Antibody Fv design against the RimM PRC barrel domain

The PRC barrel domain of ribosome maturation factor RimM from Thiobacillus denitrificans posed a mixed chemical problem. The domain is acidic overall, and the site placed charged side chains close to aromatic ones, largely in loops. A binder had to bury nonpolar surface without leaving charges stripped of water and unpaired. All structures and binding effects described here were predicted by a model, and none is an experimental finding.

Target sequence: ENEFYWSDLIGLTVMNREGVELGKVDSLMESGAHDLLVVKGRREHLIPFVAAFVGKVDLAGGTVEVDWGEDY

Starting Fv: VH: QVHLVQSGAEVKEPGSSVTVSCKASGGTFSDHVYSWVRQAPGQGLEWMGGILPSISYPTSAQRFQGRVTFTADESTTTVYMDLSSLRSDDTAVYYCARIKDFESNDPSGRTVYGMDSWGQGTLVTVSS VL: EIVMTQSPATLSLSSGERATLSCRASRSVNKYLAWYQQKPGQAPRLLIYDASTRATGFSARFAGSGSGTEFTLTISSLQSEDSAIYYCQQMVYRFMTTFGQGTKVEIK

The two are predicted to dock like this:
Amino acid sequence: ENEFYWSDLIGLTVMNREGVELGKVDSLMESGAHDLLVVKGRREHLIPFVAAFVGKVDLAGGTVEVDWGEDY
Amino acid sequence: QVHLVQSGAEVKEPGSSVTVSCKASGGTFSDHVYSWVRQAPGQGLEWMGGILPSISYPTSAQRFQGRVTFTADESTTTVYMDLSSLRSDDTAVYYCARIKDFESNDPSGRTVYGMDSWGQGTLVTVSS
Amino acid sequence: EIVMTQSPATLSLSSGERATLSCRASRSVNKYLAWYQQKPGQAPRLLIYDASTRATGFSARFAGSGSGTEFTLTISSLQSEDSAIYYCQQMVYRFMTTFGQGTKVEIK
Repeated sequence: ENEFYWSDLIGLTVMNREGVELGKVDSLMESGAHDLLVVKGRREHLIPFVAAFVGKVDLAGGTVEVDWGEDY
Repeated sequence: QVHLVQSGAEVKEPGSSVTVSCKASGGTFSDHVYSWVRQAPGQGLEWMGGILPSISYPTSAQRFQGRVTFTADESTTTVYMDLSSLRSDDTAVYYCARIKDFESNDPSGRTVYGMDSWGQGTLVTVSS
Repeated sequence: EIVMTQSPATLSLSSGERATLSCRASRSVNKYLAWYQQKPGQAPRLLIYDASTRATGFSARFAGSGSGTEFTLTISSLQSEDSAIYYCQQMVYRFMTTFGQGTKVEIK
């Protein structure tokens, strides 16, 4: 199963599809019908935690892949 | 296979608004991205924006921000585009299109499908 | 914004010839490129996705290639029904995409 606890996601390095590191998962927060990854790096990114935006979560490697542009 | 059926042609006055609907049938609705693409007479394709119905998440191209609104109604499997403050250069055929979501069993996990289903188009004419 | 530039604007060839259409991205789009065929009065039709994967319903005469910033669509033996405008589209992010301006393919 691909379910993850919020605590497992904190601190993961967030990489986008262009290979750019957007930052690290700082927290999650609720936003109505879905949760948001709060990603802190050069900028803050609020990324919907749904399959459309969040791809592979690699807990062992410490990364999470997202479908999110650097200047979003 | 999904079918996308759009609302009929519209003739509008400058300064008014238009709503174009796009009903999806023959497949799953909520987990796919639905995009809007317009084409002015004799011109190329212009992406306007879209929506992910499952979380009501819209996005729009910068040039349309403030004038366009995308919504979805899961109960009728319909997406909508509202374009306001219409001008003569908004005269175009407006298409809805679907981008298939990632397959859960895709071995690559990174296949990015194109817009694999398109509506028939809706002509919006903004009169002078 | 990622700008997609297609060349040539128009390609006029005889039936049976090999057509080569080019698409250039202003920055890397990896493999995330689609091609569309649009005939007059019709909606565009998905032809290629992931740069080289052919959509269902298109002949093997259509082949896509490239990655990064430079992409090519090849039609190996041009037929009359291939007369259309072809658009490339970057799909790096499904929520923020752009099209090239199109290449018109004509049969002499």

Binder residues carry the prefix VH or VL and are numbered sequentially along each chain, rather than by an antibody scheme. Residues without a prefix belong to the target. The starting Fv, which had no reliable modelled pose, served as the first running best.

Trial 1. VL Tyr32→Phe removed a hydroxyl in CDR-L1, at a position whose contacts could not be assigned. For this mutation, predicted binding to the target held about steady. The pose remained uncertain, so little could be learned about the hydroxyl, and the starting design was kept.

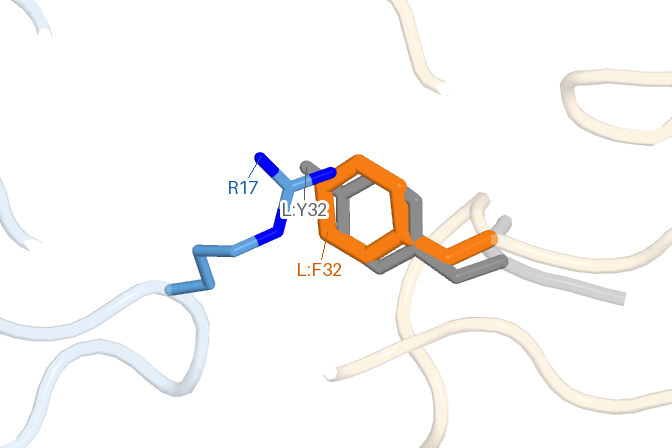
VL Tyr32→Phe near target Arg17, with the old side chain in gray, the new one in orange and the target in blue. Dashes in these pictures mark polar contacts in a single prediction; the discussion ignores those that don't recur across predictions.

Trial 2. VL Tyr32→Lys/Tyr93→Leu replaced rings in CDR-L1 and CDR-L3 with a flexible cation and a branched aliphatic group. Neither tyrosine had known partners. The variant's predicted affinity appeared lower than that of the running best, and it was dropped. Losing aromatic surface may have mattered, but there was no dependable pose to check this against.

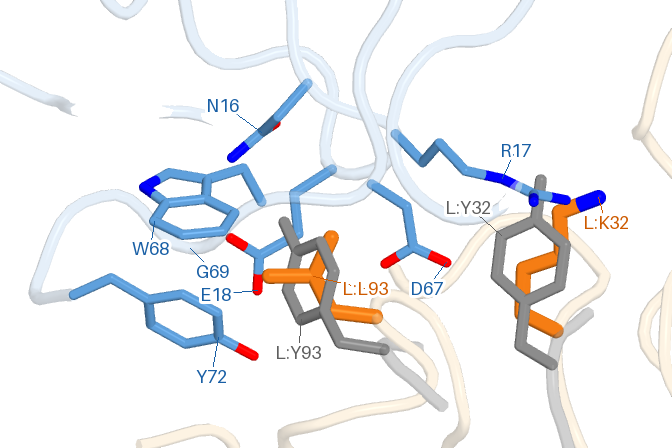
VL Tyr32→Lys/Tyr93→Leu with target Asn16, Arg17, Glu18, Asp67, Trp68, Gly69 and Tyr72.

Trial 3. VH Tyr57→Gln in CDR-H2 and VL Val92→Asp in CDR-L3 made both positions more polar, again with the original contacts unknown. Relative to the running best, modelled binding deteriorated. The variant had no settled pose to explain the decline and was discarded.

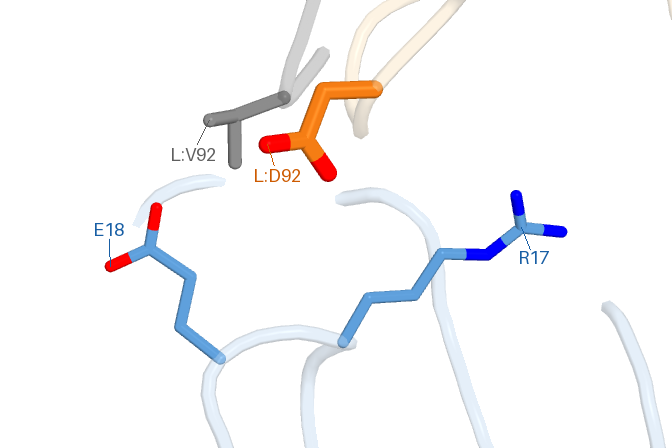
VL Val92→Asp with target Arg17 and Glu18.

Trial 4. VH Ser54→Asp/Ile99→Val added a charge to CDR-H2 and shortened a side chain in CDR-H3. Neither original residue could be placed against the target. For this pair, computed binding was lower. Extra negative charge might have been unwelcome near an acidic domain, but the pose stayed unresolved and the starting design remained in place.

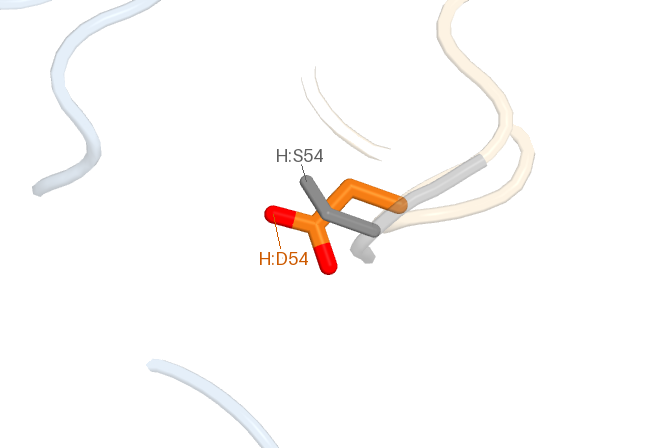
VH Ser54→Asp, with no target residue close enough to be drawn.

Trial 5. VL Met91→Asp exchanged a nonpolar CDR-L3 side chain, with no assignable contacts, for a short carboxylate. Predicted affinity appeared far higher than that of the running best, and this variant took its place. The Fv now had a defined pose, although VL Asp91 only grazed Arg17. That contact hardly explained so large a gain. The aspartate may have attracted the arginine from a distance or favored a loop shape that positioned its neighbors.

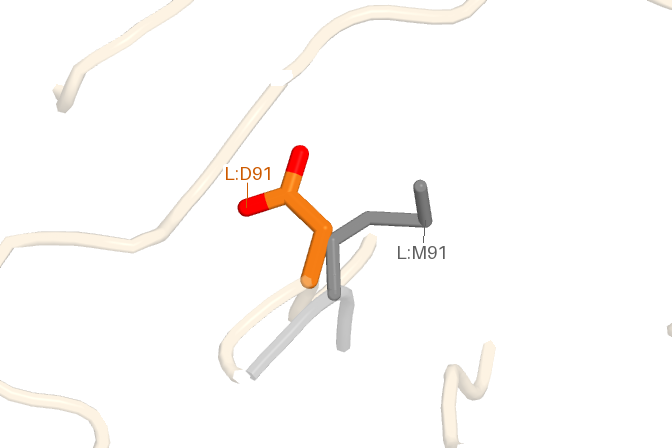
VL Met91→Asp, with no target residue near enough to appear.

Trial 6. VL Asn30→Lys/Tyr32→Phe altered CDR-L1, where the asparagine had no consistent target contact and the tyrosine lay against Arg17. Relative to the running best, modelled binding improved, and both mutations were carried forward. VL Lys30 hydrogen-bonded to the Arg17 backbone and rested against Glu18, while VL Phe32 kept the ring contact with Arg17. Elsewhere, VH Leu52 lost touch with Ala52. A longer, positive side chain plausibly suited this acidic spot. However, VL Tyr32→Phe had been tested alone only before a pose existed, so the credit could not be divided.

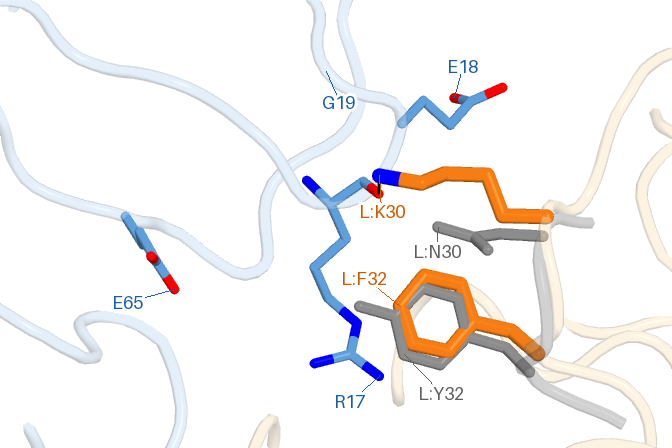
VL Asn30→Lys/Tyr32→Phe with target Arg17, Glu18, Gly19 and Glu65.

Trial 7. VH Tyr57→Arg was combined with VL Arg94→Ser. The tyrosine had nestled against Pro48, Phe53 and Trp68. The CDR-L3 arginine had lain on Ala52 and hydrogen-bonded to its backbone, while engaging Asp67 through a salt bridge and a backbone hydrogen bond. For this pair, predicted binding was far lower. The pose became unreliable and the variant was rejected. Placing a charge on a hydrophobic patch and removing an ion pair were both plausible causes.

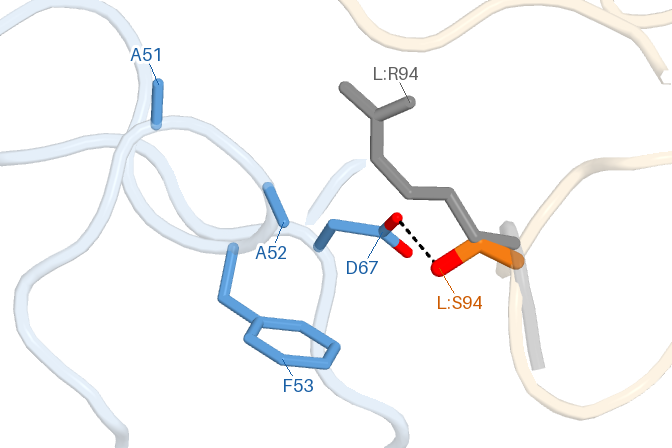
VL Arg94→Ser with target Ala51, Ala52, Phe53 and Asp67.

Trial 8. VH Tyr57→Ser and VL Tyr93→Gln swapped rings for smaller polar groups. The VH tyrosine had covered Pro48, Phe53 and Trp68. The VL tyrosine had hydrogen-bonded to Asn16 and Glu18 and fitted against them and Arg17, Asp67, Trp68, Gly69 and Tyr72. Computed affinity appeared much lower than that of the running best, which was retained. No trustworthy pose survived. Glutamine can form hydrogen bonds, but probably neither replacement could supply a ring's broad packing surface.

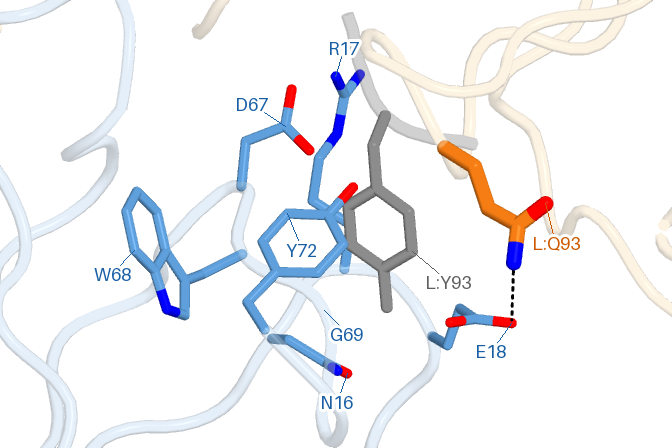
VL Tyr93→Gln with target Asn16, Arg17, Glu18, Asp67, Trp68, Gly69 and Tyr72.

Trial 9. VH Thr111→Asn in CDR-H3 accompanied VL Arg94→Glu. The threonine had formed a backbone hydrogen bond to Arg17, and the arginine had held Ala52 and Asp67. Relative to the running best, modelled binding deteriorated sharply. The variant lacked a defined pose and was set aside. Glutamate facing Asp67 would be expected to turn attraction into repulsion, though the VH mutation could also have contributed.

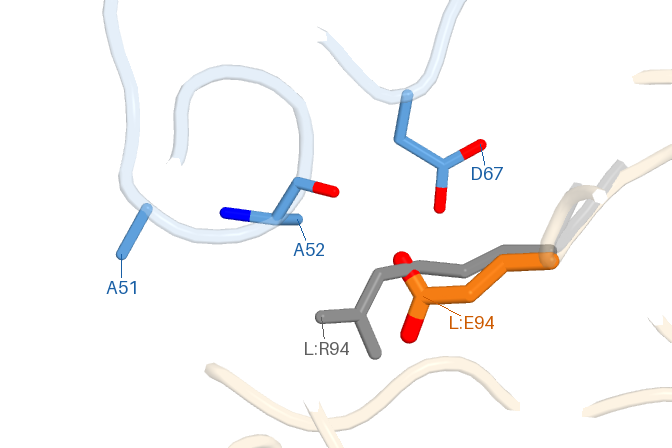
VL Arg94→Glu with target Ala51, Ala52 and Asp67.

Trial 10. VH Tyr57→His and VL Tyr93→Ile put a smaller, more polar ring at the Pro48, Phe53 and Trp68 patch, and an aliphatic group where tyrosine had hydrogen-bonded to Asn16 and Glu18. For this combination, predicted binding was far lower, and the running best stood. The pose was again uncertain. Histidine may have been too polar for the patch, while isoleucine lacked both the flat face and the hydroxyl of tyrosine.

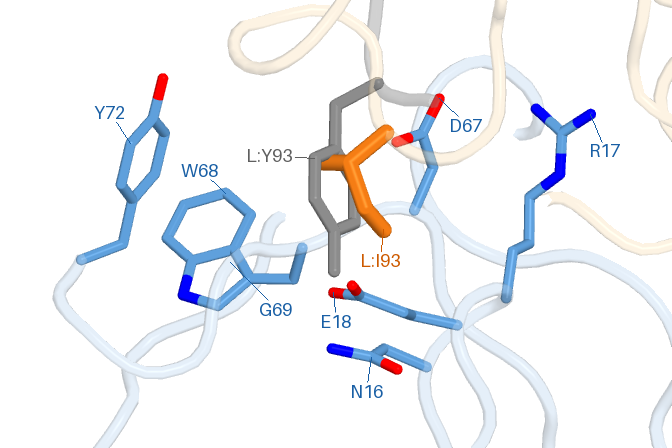
VL Tyr93→Ile with target Asn16, Arg17, Glu18, Asp67, Trp68, Gly69 and Tyr72.

Trial 11. VL Phe95→His changed a CDR-L3 ring that had leaned on Phe53. The variant's computed affinity appeared lower than that of the running best, so phenylalanine stayed. The histidine nevertheless touched Phe53, Trp68 and Tyr72 and hydrogen-bonded to the Asp67 backbone. VH Leu52 also reached Phe53 and VH Thr59 reached Tyr72, while VL Val92 lost contact with Glu18. The added contacts did not account for the decline. Burying a polar ring among aromatics may have cost more than its hydrogen bond repaid.

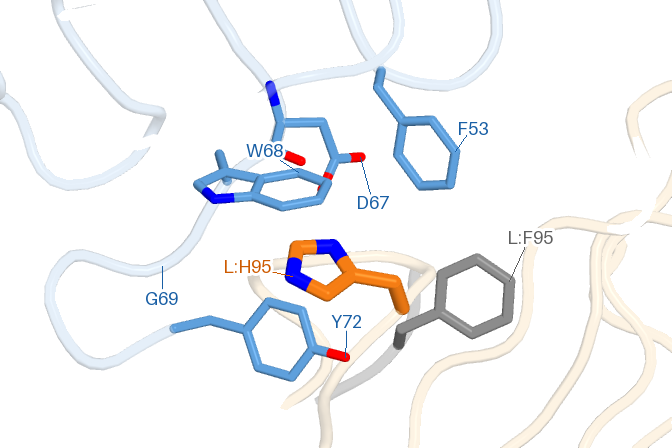
VL Phe95→His with target Phe53, Asp67, Trp68, Gly69 and Tyr72.

Trial 12. VH Tyr113→Asp in CDR-H3 was paired with VL Lys30→Thr. The tyrosine had packed against and hydrogen-bonded to Arg17 and Asp67, and the lysine had met the Arg17 backbone and Glu18. Relative to the running best, modelled binding deteriorated greatly. No credible pose remained, and neither mutation was kept. Both shortened a side chain and made the Fv more negative near target carboxylates, so either could have been responsible.

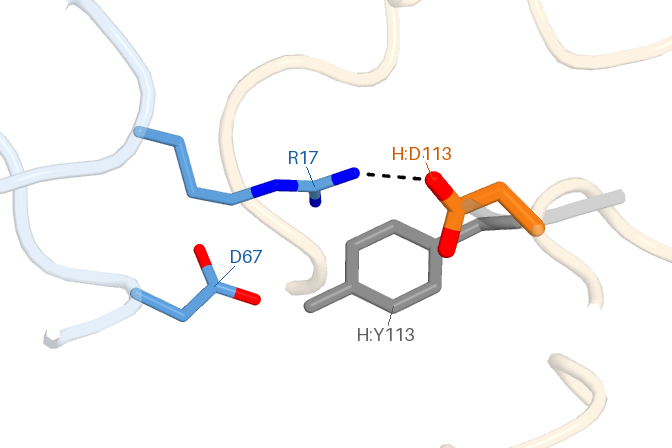
VH Tyr113→Asp with target Arg17 and Asp67.

Trial 13. VL Arg27→Tyr/Arg94→Glu replaced a CDR-L1 arginine that formed a salt bridge with Glu18 and the CDR-L3 arginine that paired with Asp67. For these mutations, predicted binding was much lower, and they were discarded. The pose lost its definition, plausibly because both ion pairs were gone. VL Arg94→Glu had now featured in large losses with different partners, which cast suspicion on it without isolating its effect.

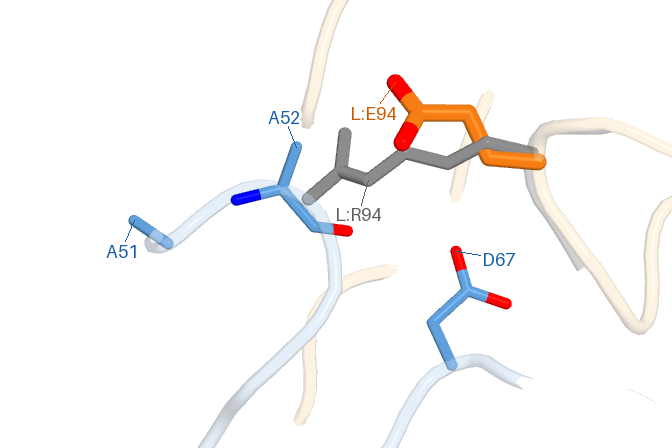
VL Arg94→Glu beside target Ala51, Ala52 and Asp67.

Trial 14. VH Tyr57→Phe/Pro58→Thr removed the hydroxyl from the ring on Pro48, Phe53 and Trp68 and replaced a neighboring proline that had no lasting target contact. Modelled affinity appeared higher than that of the running best, and both mutations were adopted. VH Phe57 kept the same partners, and VH Thr58 likewise made no consistent contact, so the contacts did not explain the gain. A fully nonpolar ring may have suited the patch, consistent with the losses in variants carrying Gln, Arg, Ser or His there. Removing proline may also have relaxed CDR-H2.

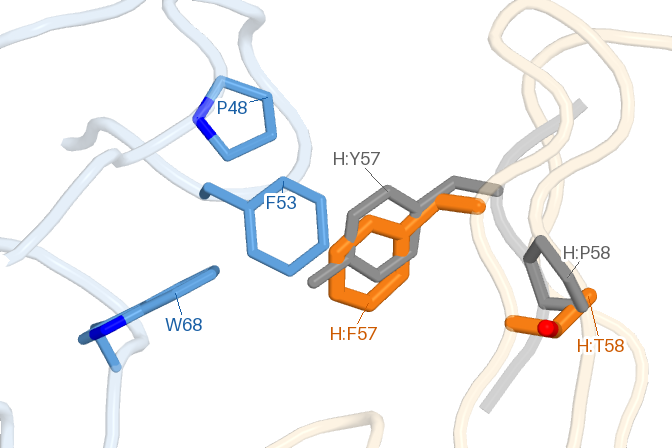
VH Tyr57→Phe/Pro58→Thr with target Pro48, Phe53 and Trp68.

Trial 15. VL Val92→Ala/Phe95→Ala trimmed CDR-L3. The valine had lain against Arg17 and made a backbone hydrogen bond to it, and the phenylalanine had contacted Phe53. Relative to the running best, predicted binding deteriorated steeply, and the variant was dropped. It had no reliable pose. Alanine could in principle keep a backbone hydrogen bond, so lost side-chain packing was the likelier cause.

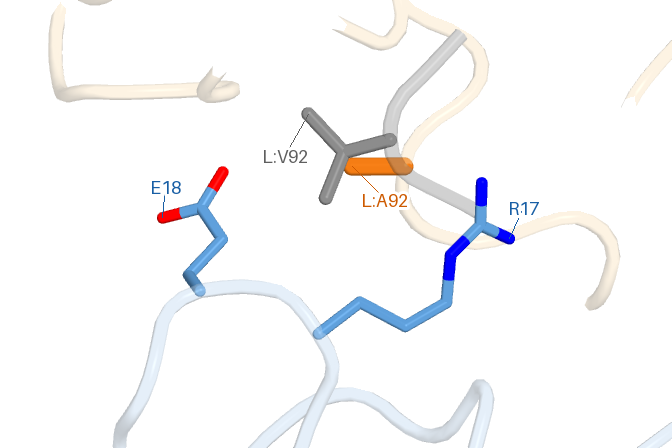
VL Val92→Ala with target Arg17 and Glu18.

The best design overall came from trial 14 and carried VH Tyr57→Phe/Pro58→Thr and VL Asn30→Lys/Tyr32→Phe/Met91→Asp. Its interface was confidently modelled, and its predicted binding was far better than that of the starting Fv.

Final Fv: VH: QVHLVQSGAEVKEPGSSVTVSCKASGGTFSDHVYSWVRQAPGQGLEWMGGILPSISFTTSAQRFQGRVTFTADESTTTVYMDLSSLRSDDTAVYYCARIKDFESNDPSGRTVYGMDSWGQGTLVTVSS VL: EIVMTQSPATLSLSSGERATLSCRASRSVKKFLAWYQQKPGQAPRLLIYDASTRATGFSARFAGSGSGTEFTLTISSLQSEDSAIYYCQQDVYRFMTTFGQGTKVEIK

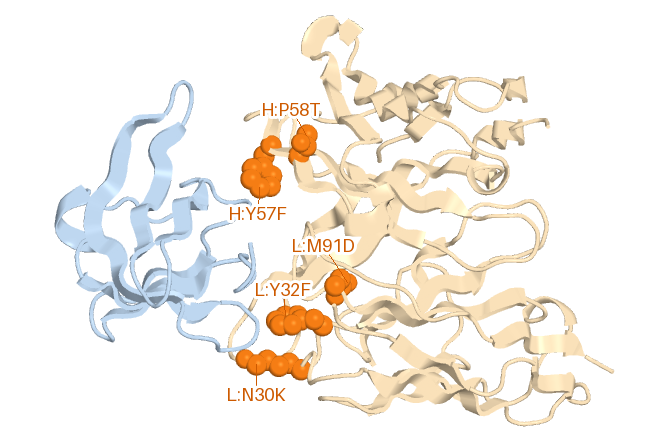
The final complex, with the target in pale blue, the Fv in pale orange and side chains that differ from the start as orange spheres.

Around Arg17 and the acidic residues, the predictions favored aromatic packing combined with positive charge. VL Tyr93 spanned the Asn16 to Glu18 and Asp67 to Gly69 segments, hydrogen-bonding to Asn16 and Glu18. VL Phe32, VL Val92 and VH Tyr113 surrounded Arg17, with that tyrosine also hydrogen-bonded to Asp67, and VH Thr111 added a backbone hydrogen bond to Arg17. VL Arg27 and VL Lys30 met Glu18, while VL Arg94 paired with Asp67. Aspartate was favored at VL 91 despite making little direct contact.

On the hydrophobic side, the predictions favored nonpolar groups: VH Phe57 on Pro48, Phe53 and Trp68, and VL Phe95 on Phe53. The untested VH Ile55 covered His34, Pro48 and Val50, and the untested VL Met96 touched Tyr72. The predictions argued against polar replacements at VH 57 or VL 95, loss of the tyrosine at VL 93, smaller side chains at VL 92 and VL 95, and acids facing Asp67 from VL 94 or VH 113. Apart from VL Phe95→His, these cautions came from paired mutations, so they were less certain for any single position.